# Mutating a minibinder against a Helicobacter adenylyltransferase

The target was a probable nicotinate-nucleotide adenylyltransferase from Helicobacter.

Target sequence: MQKRVGIFGGSFDPPHNGHLAIIQSAIKQLALDTLFIVPSFLNPFKNAFYFTPNTRLAWLEQITKNIDSKKCALSVLDFEVRQNAPTPTFKTLKHILNSYDFGTNARYFLLLGADNVESLPKWAEFSWLEKNVEFVIIPRNNYTIPKNYATLEFKEIAISATELRKMLELREYATLKKWIPQEILESVIKEANCKKEKH

Starting minibinder sequence: NSEEEKERKKVFEDLKDLGRLYVEDEEKFKKTRKAYIKSLRESGNENAESIDIYLDMVVEEVKEYAGEGPEEAFKKAVPSLVDVMRSDV

Folding the sequences together gives this model.
Amino acid sequence: MQKRVGIFGGSFDPPHNGHLAIIQSAIKQLALDTLFIVPSFLNPFKNAFYFTPNTRLAWLEQITKNIDSKKCALSVLDFEVRQNAPTPTFKTLKHILNSYDFGTNARYFLLLGADNVESLPKWAEFSWLEKNVEFVIIPRNNYTIPKNYATLEFKEIAISATELRKMLELREYATLKKWIPQEILESVIKEANCKKEKH
Amino acid sequence: NSEEEKERKKVFEDLKDLGRLYVEDEEKFKKTRKAYIKSLRESGNENAESIDIYLDMVVEEVKEYAGEGPEEAFKKAVPSLVDVMRSDV
Repeated sequence: MQKRVGIFGGSFDPPHNGHLAIIQSAIKQLALDTLFIVPSFLNPFKNAFYFTPNTRLAWLEQITKNIDSKKCALSVLDFEVRQNAPTPTFKTLKHILNSYDFGTNARYFLLLGADNVESLPKWAEFSWLEKNVEFVIIPRNNYTIPKNYATLEFKEIAISATELRKMLELREYATLKKWIPQEILESVIKEANCKKEKH
Repeated sequence: NSEEEKERKKVFEDLKDLGRLYVEDEEKFKKTRKAYIKSLRESGNENAESIDIYLDMVVEEVKEYAGEGPEEAFKKAVPSLVDVMRSDV
């Protein structure tokens, strides 16, 4: 039985309804048996708020518990957080291949945003990645996807973590309800206020 | 966001230059690194600590491949930096 395994990396700083939509679309469209959600240790270039890795892991655990994924196993993977360092993508994938037995004919789908397609051939161990995963591109506004890449059929929800962090700074909480999953909304507001107090 | 992309590209080039300096002259690297991060802090750059962590990653990548020679070690570290400094959804 050929297993279909998805990998969705990101900062999730904070997680938002756009991420949920991607997860749900990927499970359905790729017929995934397993989806790994892999928060990064660090995201230095999205200013305003930097939520701790353990907080982001906990939020993703809460969100994924409520996703009706039917037969797909959702797994929040703490590998990159446990590295205590930025982690190149191929190391995460090798960890997955070494830690889980999905069979020799398993298919691996690496989800990445369209804004990363231009740099993708320059990533660490790109030749190994190209041999071991199928790239699945998440559409992003204003980014053209070359026709040789598979794409997720997905209308981008106009949500950015940068805008959400701005709304938190400006205390625009009513607007945040549209974008941040209800399960974590109070916690996100609380953690954002704690970050300001340490200022 | 075009301002965020400009900063990322600038920092990427700075980290690449520092990674090369590590390979060429480790003592000069230590001094230059300290001054670079201090300058970021003093300018109010909220990313100074995170940038210093990315630099640790560059040094560790260079060390991991040091047995293959300094030029090869540096060549291996740059693609890792490209990967980890990518934007995400």

All structures and binding changes described here came from a prediction model's assessment of each variant's interface, and none was measured.

## The C-terminal tail and neighbouring helices

The first design, E7Q+I53L+V89W, was a far poorer predicted binder than the starting sequence, which served as the template (the best design so far). In the template, binder Glu7 grazed target Phe45, and Ile53 rested on target Leu42 and Pro86. The binder's terminal Val89 lay against target Ile22 and hydrogen-bonded through its backbone to His19. The model could not place the mutant reliably. A bulky tryptophan may have crowded the site, but its effect could not be separated from the other mutations.

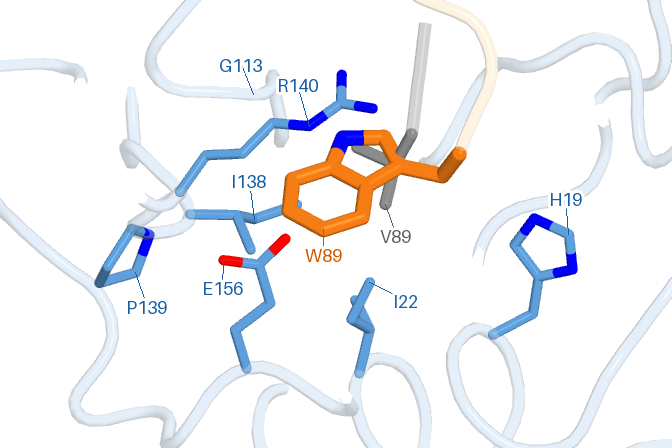
V89W beside target His19, Ile22, Ile138 and Arg140, with the old side chain in gray, the new one in orange and target residues in blue. In every panel, a dashed line is a polar contact in that particular model; only those that persist from model to model count as bonds in the text.

V11Y+D83L+S87Q was also much less likely to bind, by the model. Binder Val11 had touched target Phe45, and Ser87 had hydrogen-bonded to target Asp115 and, through its backbone, Asn116. Binder Asp83, in helix 4, had sat against target Pro88, Thr89 and Trp123, hydrogen-bonding to both the backbone and side chain of Thr89. Leucine cannot make those bonds, which was one possible reason that no dependable complex emerged.

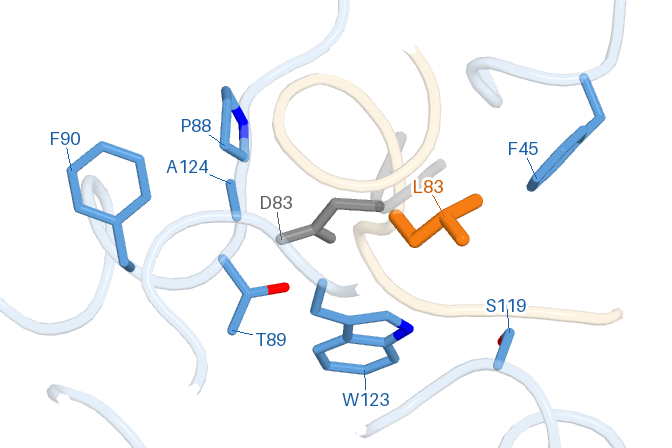
D83L among target Pro88, Thr89, Phe90 and Trp123.

N45D was predicted to strengthen binding. This binder loop position had no persistent target contact as either asparagine or aspartate, but binder Glu7 gained a salt bridge with target Lys46. The added negative charge may have suited the nearby lysine or adjusted the loop, so any benefit appeared indirect. This design became the template.

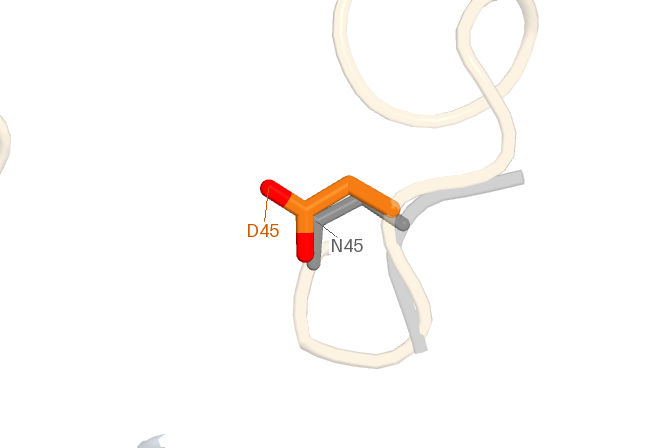
N45D, with no target residue near enough to be drawn.

V89I left predicted binding essentially unchanged. Isoleucine kept the backbone hydrogen bond to target His19 and extended the side-chain contact from Ile22 to His19, Ile138 and Arg140, while binder Arg86 lost its hydrogen bond to target Thr89. The site evidently had room for another methylene group, but with no net gain, valine was retained.

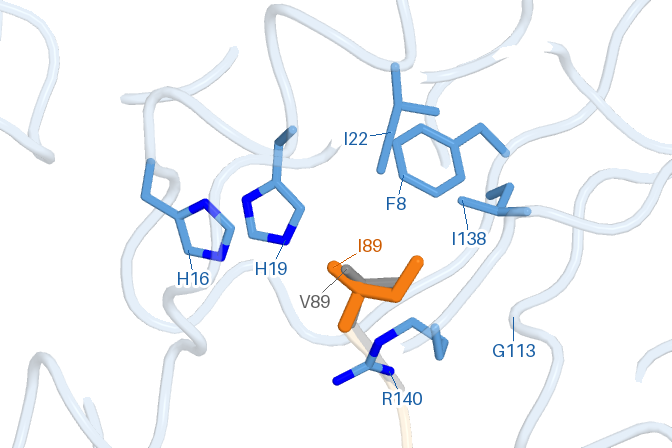
V89I near target His19, Ile22, Ile138 and Arg140.

P70S was expected to reduce affinity and was set aside. Neither residue at this position in binder helix 4 made lasting contact with the target, yet the bridge from binder Glu7 to target Lys46 disappeared, as did the contact of binder Met57 with target Pro86. The rigid proline may have helped position the helices, although the contacts did not establish this.

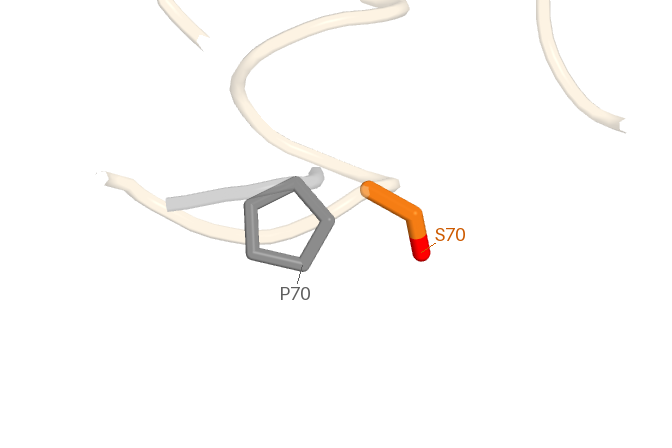
P70S, with the old binder superposed on the new pose and no target residue within drawing range.

## Polar contacts around target Thr89 and Asn116

Y54D+E64D+D83N was predicted to weaken binding severely, and its position on the target was uncertain. In helix 3 of the template, Tyr54 had covered target Leu42, Pro44 and Pro86 and hydrogen-bonded to the Leu42 backbone, while Glu64 formed a salt bridge with target Lys91. The mutations put a charge against a nonpolar patch, shortened the acid reaching for Lys91, and neutralised the aspartate bonded to target Thr89. Any of these could have contributed.

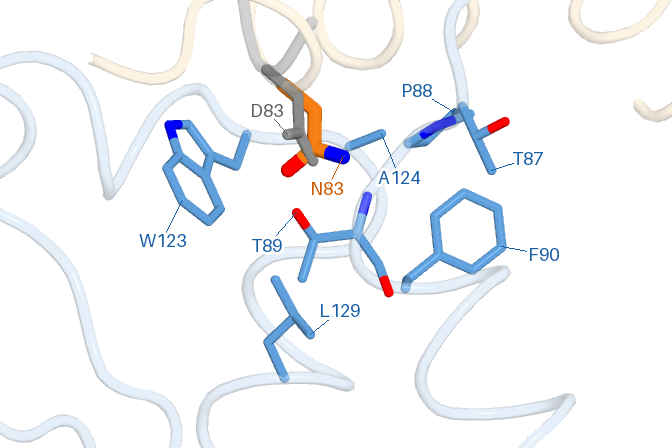
D83N near target Thr87, Pro88, Thr89 and Trp123.

R86K alone made the design far less likely to bind, by the model. Arg86, in the binder's tail, had hydrogen-bonded to target Thr89 and lain against Trp123, whereas the lysine variant gave no trustworthy pose. Since the positive charge was preserved, the site seemed to need something particular to arginine, perhaps its flat guanidinium group, which can both donate hydrogen bonds and lie against an aromatic ring.

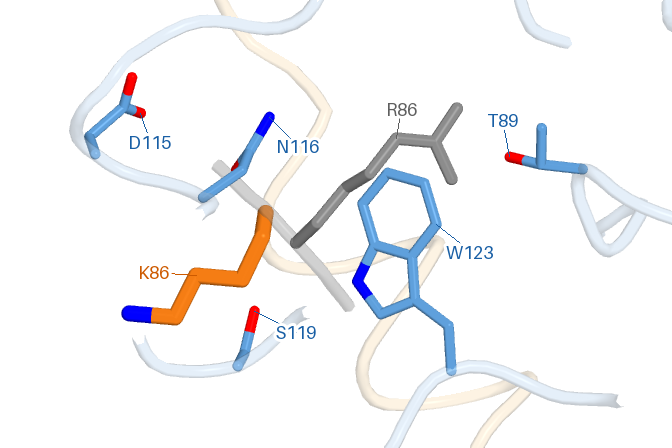
R86K beside target Thr89, Asp115, Asn116 and Trp123.

S87T was expected neither to help nor to hurt. Like serine, threonine hydrogen-bonded to target Asp115 and, through its backbone, to Asn116, and it added a side-chain bond to Asn116. Elsewhere, binder Glu4 replaced Glu7 as the partner of target Lys46. Keeping the hydroxyl apparently made this an even exchange, and the template stayed as it was.

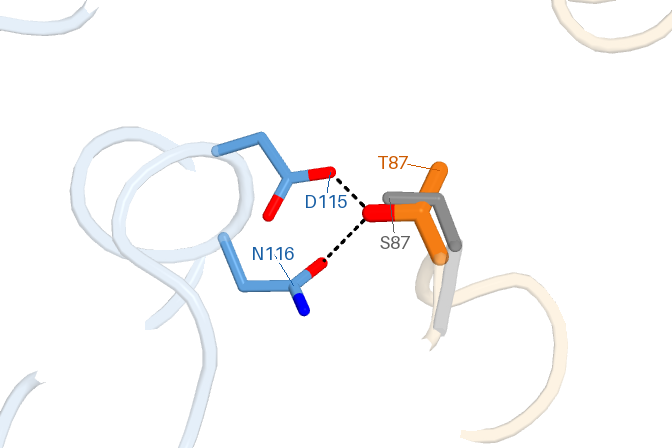
S87T next to target Asp115 and Asn116.

## The target's Phe45 loop

N47E, in binder helix 3, gave a poorer predicted binder. The binder's asparagine had touched target Phe45; glutamate did so too and also reached Lys46, though without forming a salt bridge. Binder Asp88 gained a backbone hydrogen bond to target Arg140. These added contacts did not explain the decline, and the mutation was not kept.

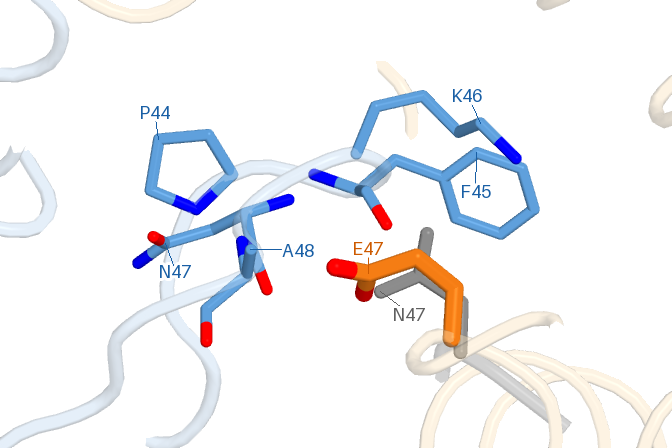
Binder mutation N47E beside target Pro44, Phe45, Lys46 and Asn47.

## Helix 4 and target Trp123 and Ala124

P79A was expected to enhance affinity. Proline and alanine both nestled against target Ala124 and formed a backbone-to-backbone hydrogen bond with it. Binder Glu46 gained contact with target Asn47, while the bridge from binder Glu7 to target Lys46 was lost, showing that this bridge was dispensable in the model. Proline lacks the amide hydrogen used in helical bonding, so alanine may have allowed a more regular helix 4. The design became the new template.

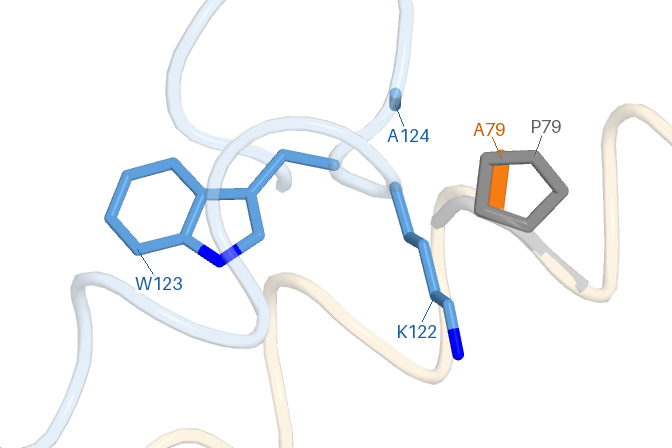
P79A alongside target Lys122, Trp123 and Ala124.

A79P+V82I+S87H was predicted to weaken binding. The restored proline kept the contacts with target Ala124, and isoleucine at binder position 82 touched target Lys122 as valine had. Binder His87 kept the backbone bond to target Asn116 but rested on Asp115 without hydrogen-bonding to it. Binder Ile53 gained target Phe41, but the binder's Met57 lost target Pro86, its Arg86 lost Asn116, and its Lys76 lost a salt bridge with Glu125. The outcome agreed with a preference for alanine at position 79, without clearing the other mutations.

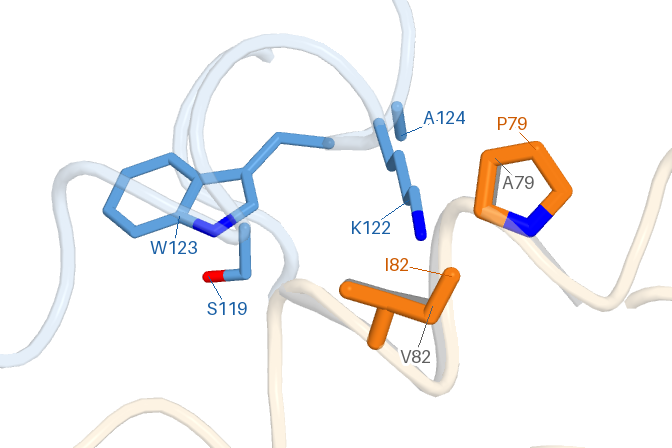
A79P+V82I near target Ser119, Lys122, Trp123 and Ala124.

D83M was expected to hurt greatly, and the model no longer settled on a bound arrangement. This design isolated binder position 83, where aspartate had fitted against target Pro88 and Trp123 and bonded to Thr89. Methionine is longer and cannot reproduce the carboxylate's hydrogen bonds. The site therefore seemed to require a short, strong acceptor despite its nonpolar neighbours.

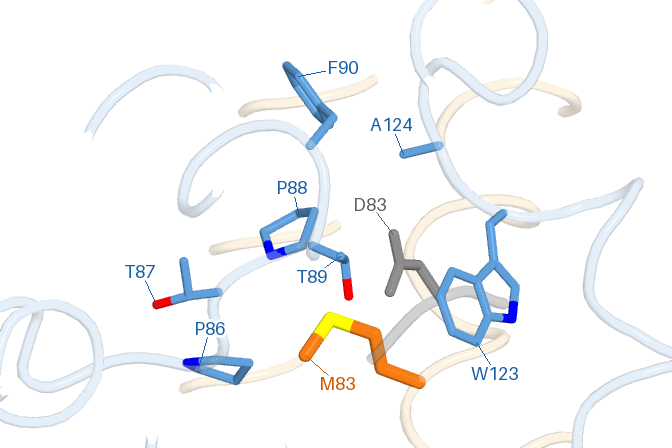
D83M among target Thr87, Pro88, Thr89 and Trp123.

A79E+D83L+R86Y was likewise a much poorer predicted binder, with no credible placement. It put a charged side chain where binder Ala79 had met target Ala124, and it replaced both Asp83 and Arg86, the binder's hydrogen-bonding partners for target Thr89. Single mutations at each of those two positions had already been very damaging, so little could be concluded about glutamate at position 79.

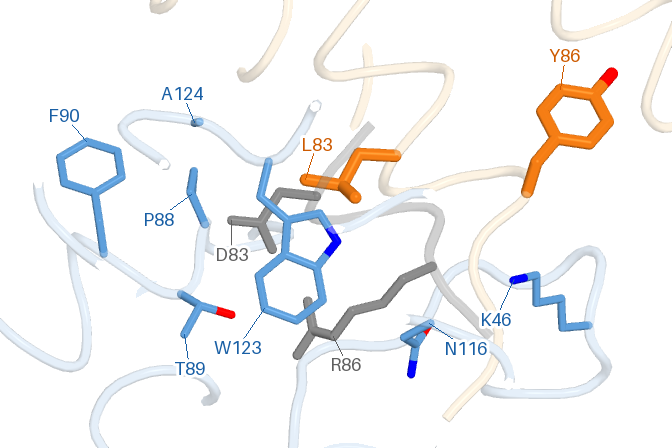
D83L+R86Y near target Pro88, Thr89, Asn116 and Trp123.

## Nonpolar contacts at target Phe45 and Pro86 to Pro88

V11F was predicted to weaken binding sharply. Val11, in binder helix 1, had leaned on target Phe45, but phenylalanine made no sustained target contact, and binder Arg86 lost its hydrogen bond to target Thr89. The larger ring probably did not fit the space occupied by valine and shifted the binder instead of pairing with Phe45.

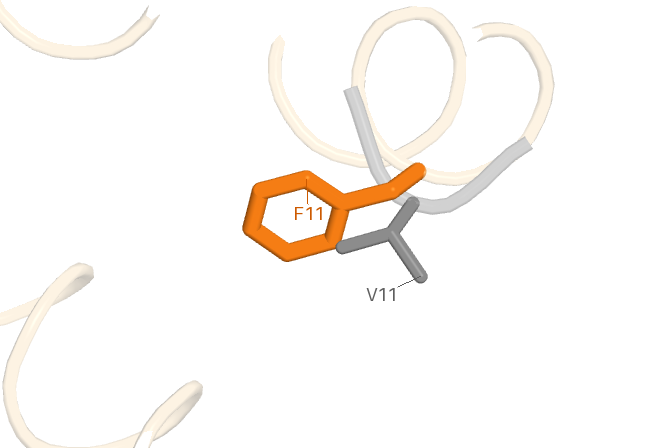
V11F, with the old binder overlaid on the new pose and no target residue close enough to show.

V84L was less likely to bind, by the model. Leucine at this helix 4 position touched target Pro86, Thr87 and Pro88, just as valine had, but binder Val89 lost contact with target Ile22. The longer side chain may have displaced the tail beyond it. Neither of these enlargements was carried forward.

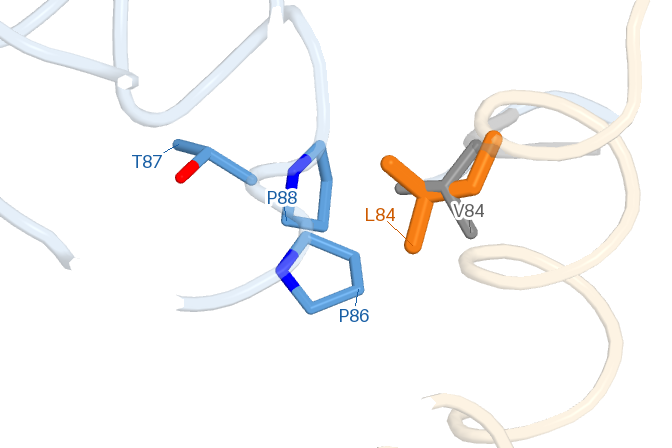
V84L against target Pro86, Thr87 and Pro88.

## The tail between target Trp123 and His19

L55A+S87K+V89I was a better predicted binder and became the template. Position 55, in binder helix 3, had no regular target contact before or after. Binder Lys87 gave up serine's hydrogen bond to target Asp115 but lay against that residue, kept the backbone bond to Asn116 and reached far enough to hydrogen-bond to Tyr143. Binder Ile89 touched target His19, Ile22, Ile138 and Arg140, gaining side-chain contact with His19 and losing Phe8 relative to this template's valine.

Elsewhere, binder Asp88 gained target Pro44, binder Glu46 lost target Asn47, and binder Arg86 lost its links to target Thr89 and Asn116. A long, positive side chain beside Asp115 was a plausible source of the improvement, especially as V89I had been neutral on an earlier template. Neither S87K nor L55A was tested alone, however, so the credit belonged to the combination.

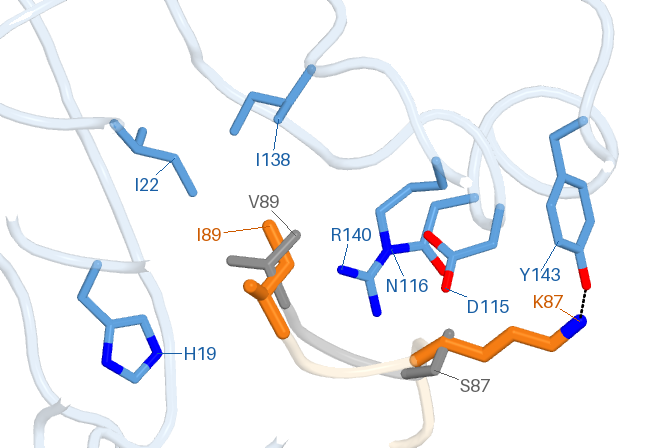
V89I+S87K near target His19, Ile22, Asp115, Asn116 and Tyr143.

R86L was expected to reduce affinity drastically and was discarded. Binder Arg86 had still rested on target Trp123, whereas leucine held no stable contact. The rest of the tail also loosened: binder Lys87 lost target Asp115 and Tyr143, and binder Ile89 lost target Ile22. Together with R86K, this suggested that arginine's shape and reach braced the tail, even without a bond to Thr89.

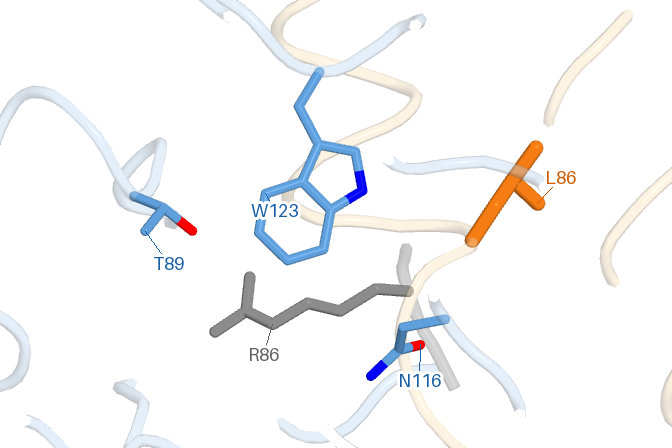
R86L beside target Thr89, Asn116 and Trp123.

## What the target favored

The best design carried N45D+L55A+P79A+S87K+V89I. It was a far better predicted binder than the starting sequence, and its interface was modelled with confidence.

Final sequence: NSEEEKERKKVFEDLKDLGRLYVEDEEKFKKTRKAYIKSLRESGDENAESIDIYADMVVEEVKEYAGEGPEEAFKKAVASLVDVMRKDI

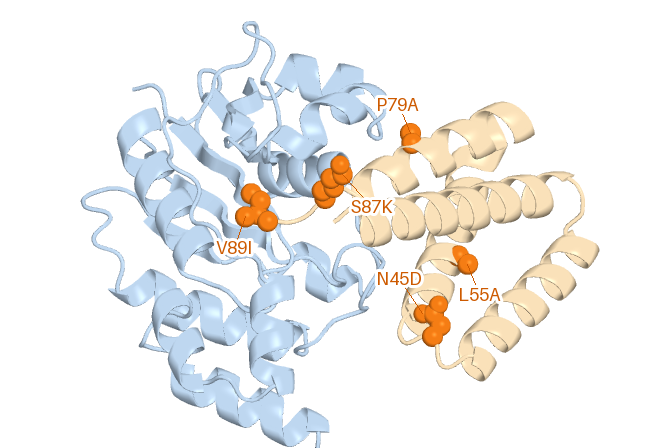
The whole final complex, with the target in pale blue, the binder in pale orange and side chains that differ from the start as orange spheres.

The predictions favored an interface anchored by binder helix 4 and the tail, with aspartate at position 83 bonded to target Thr89 and arginine at 86 against target Trp123. Every design that replaced either fared far worse. They also favored compact nonpolar residues: valine at 11 against target Phe45, valine at 84 against target Pro86 to Pro88, and alanine over proline at 79 beside target Ala124. Binder position 87 accepted serine, threonine or, within the best combination, lysine near target Asp115, while position 89 accepted valine or isoleucine near target Ile22. Away from the contact surface, aspartate was preferred at binder position 45.

The best design also kept Ile53 and Tyr54 on target Leu42 and Pro86, Glu61 and Glu64 paired with target Lys91, and Asp88 bonded to target Ser11, although none was tested individually. The predictions argued against lysine or leucine at binder position 86, nonpolar residues at 83, larger side chains at 11 and 84, glutamate at 47 and serine in place of Pro70.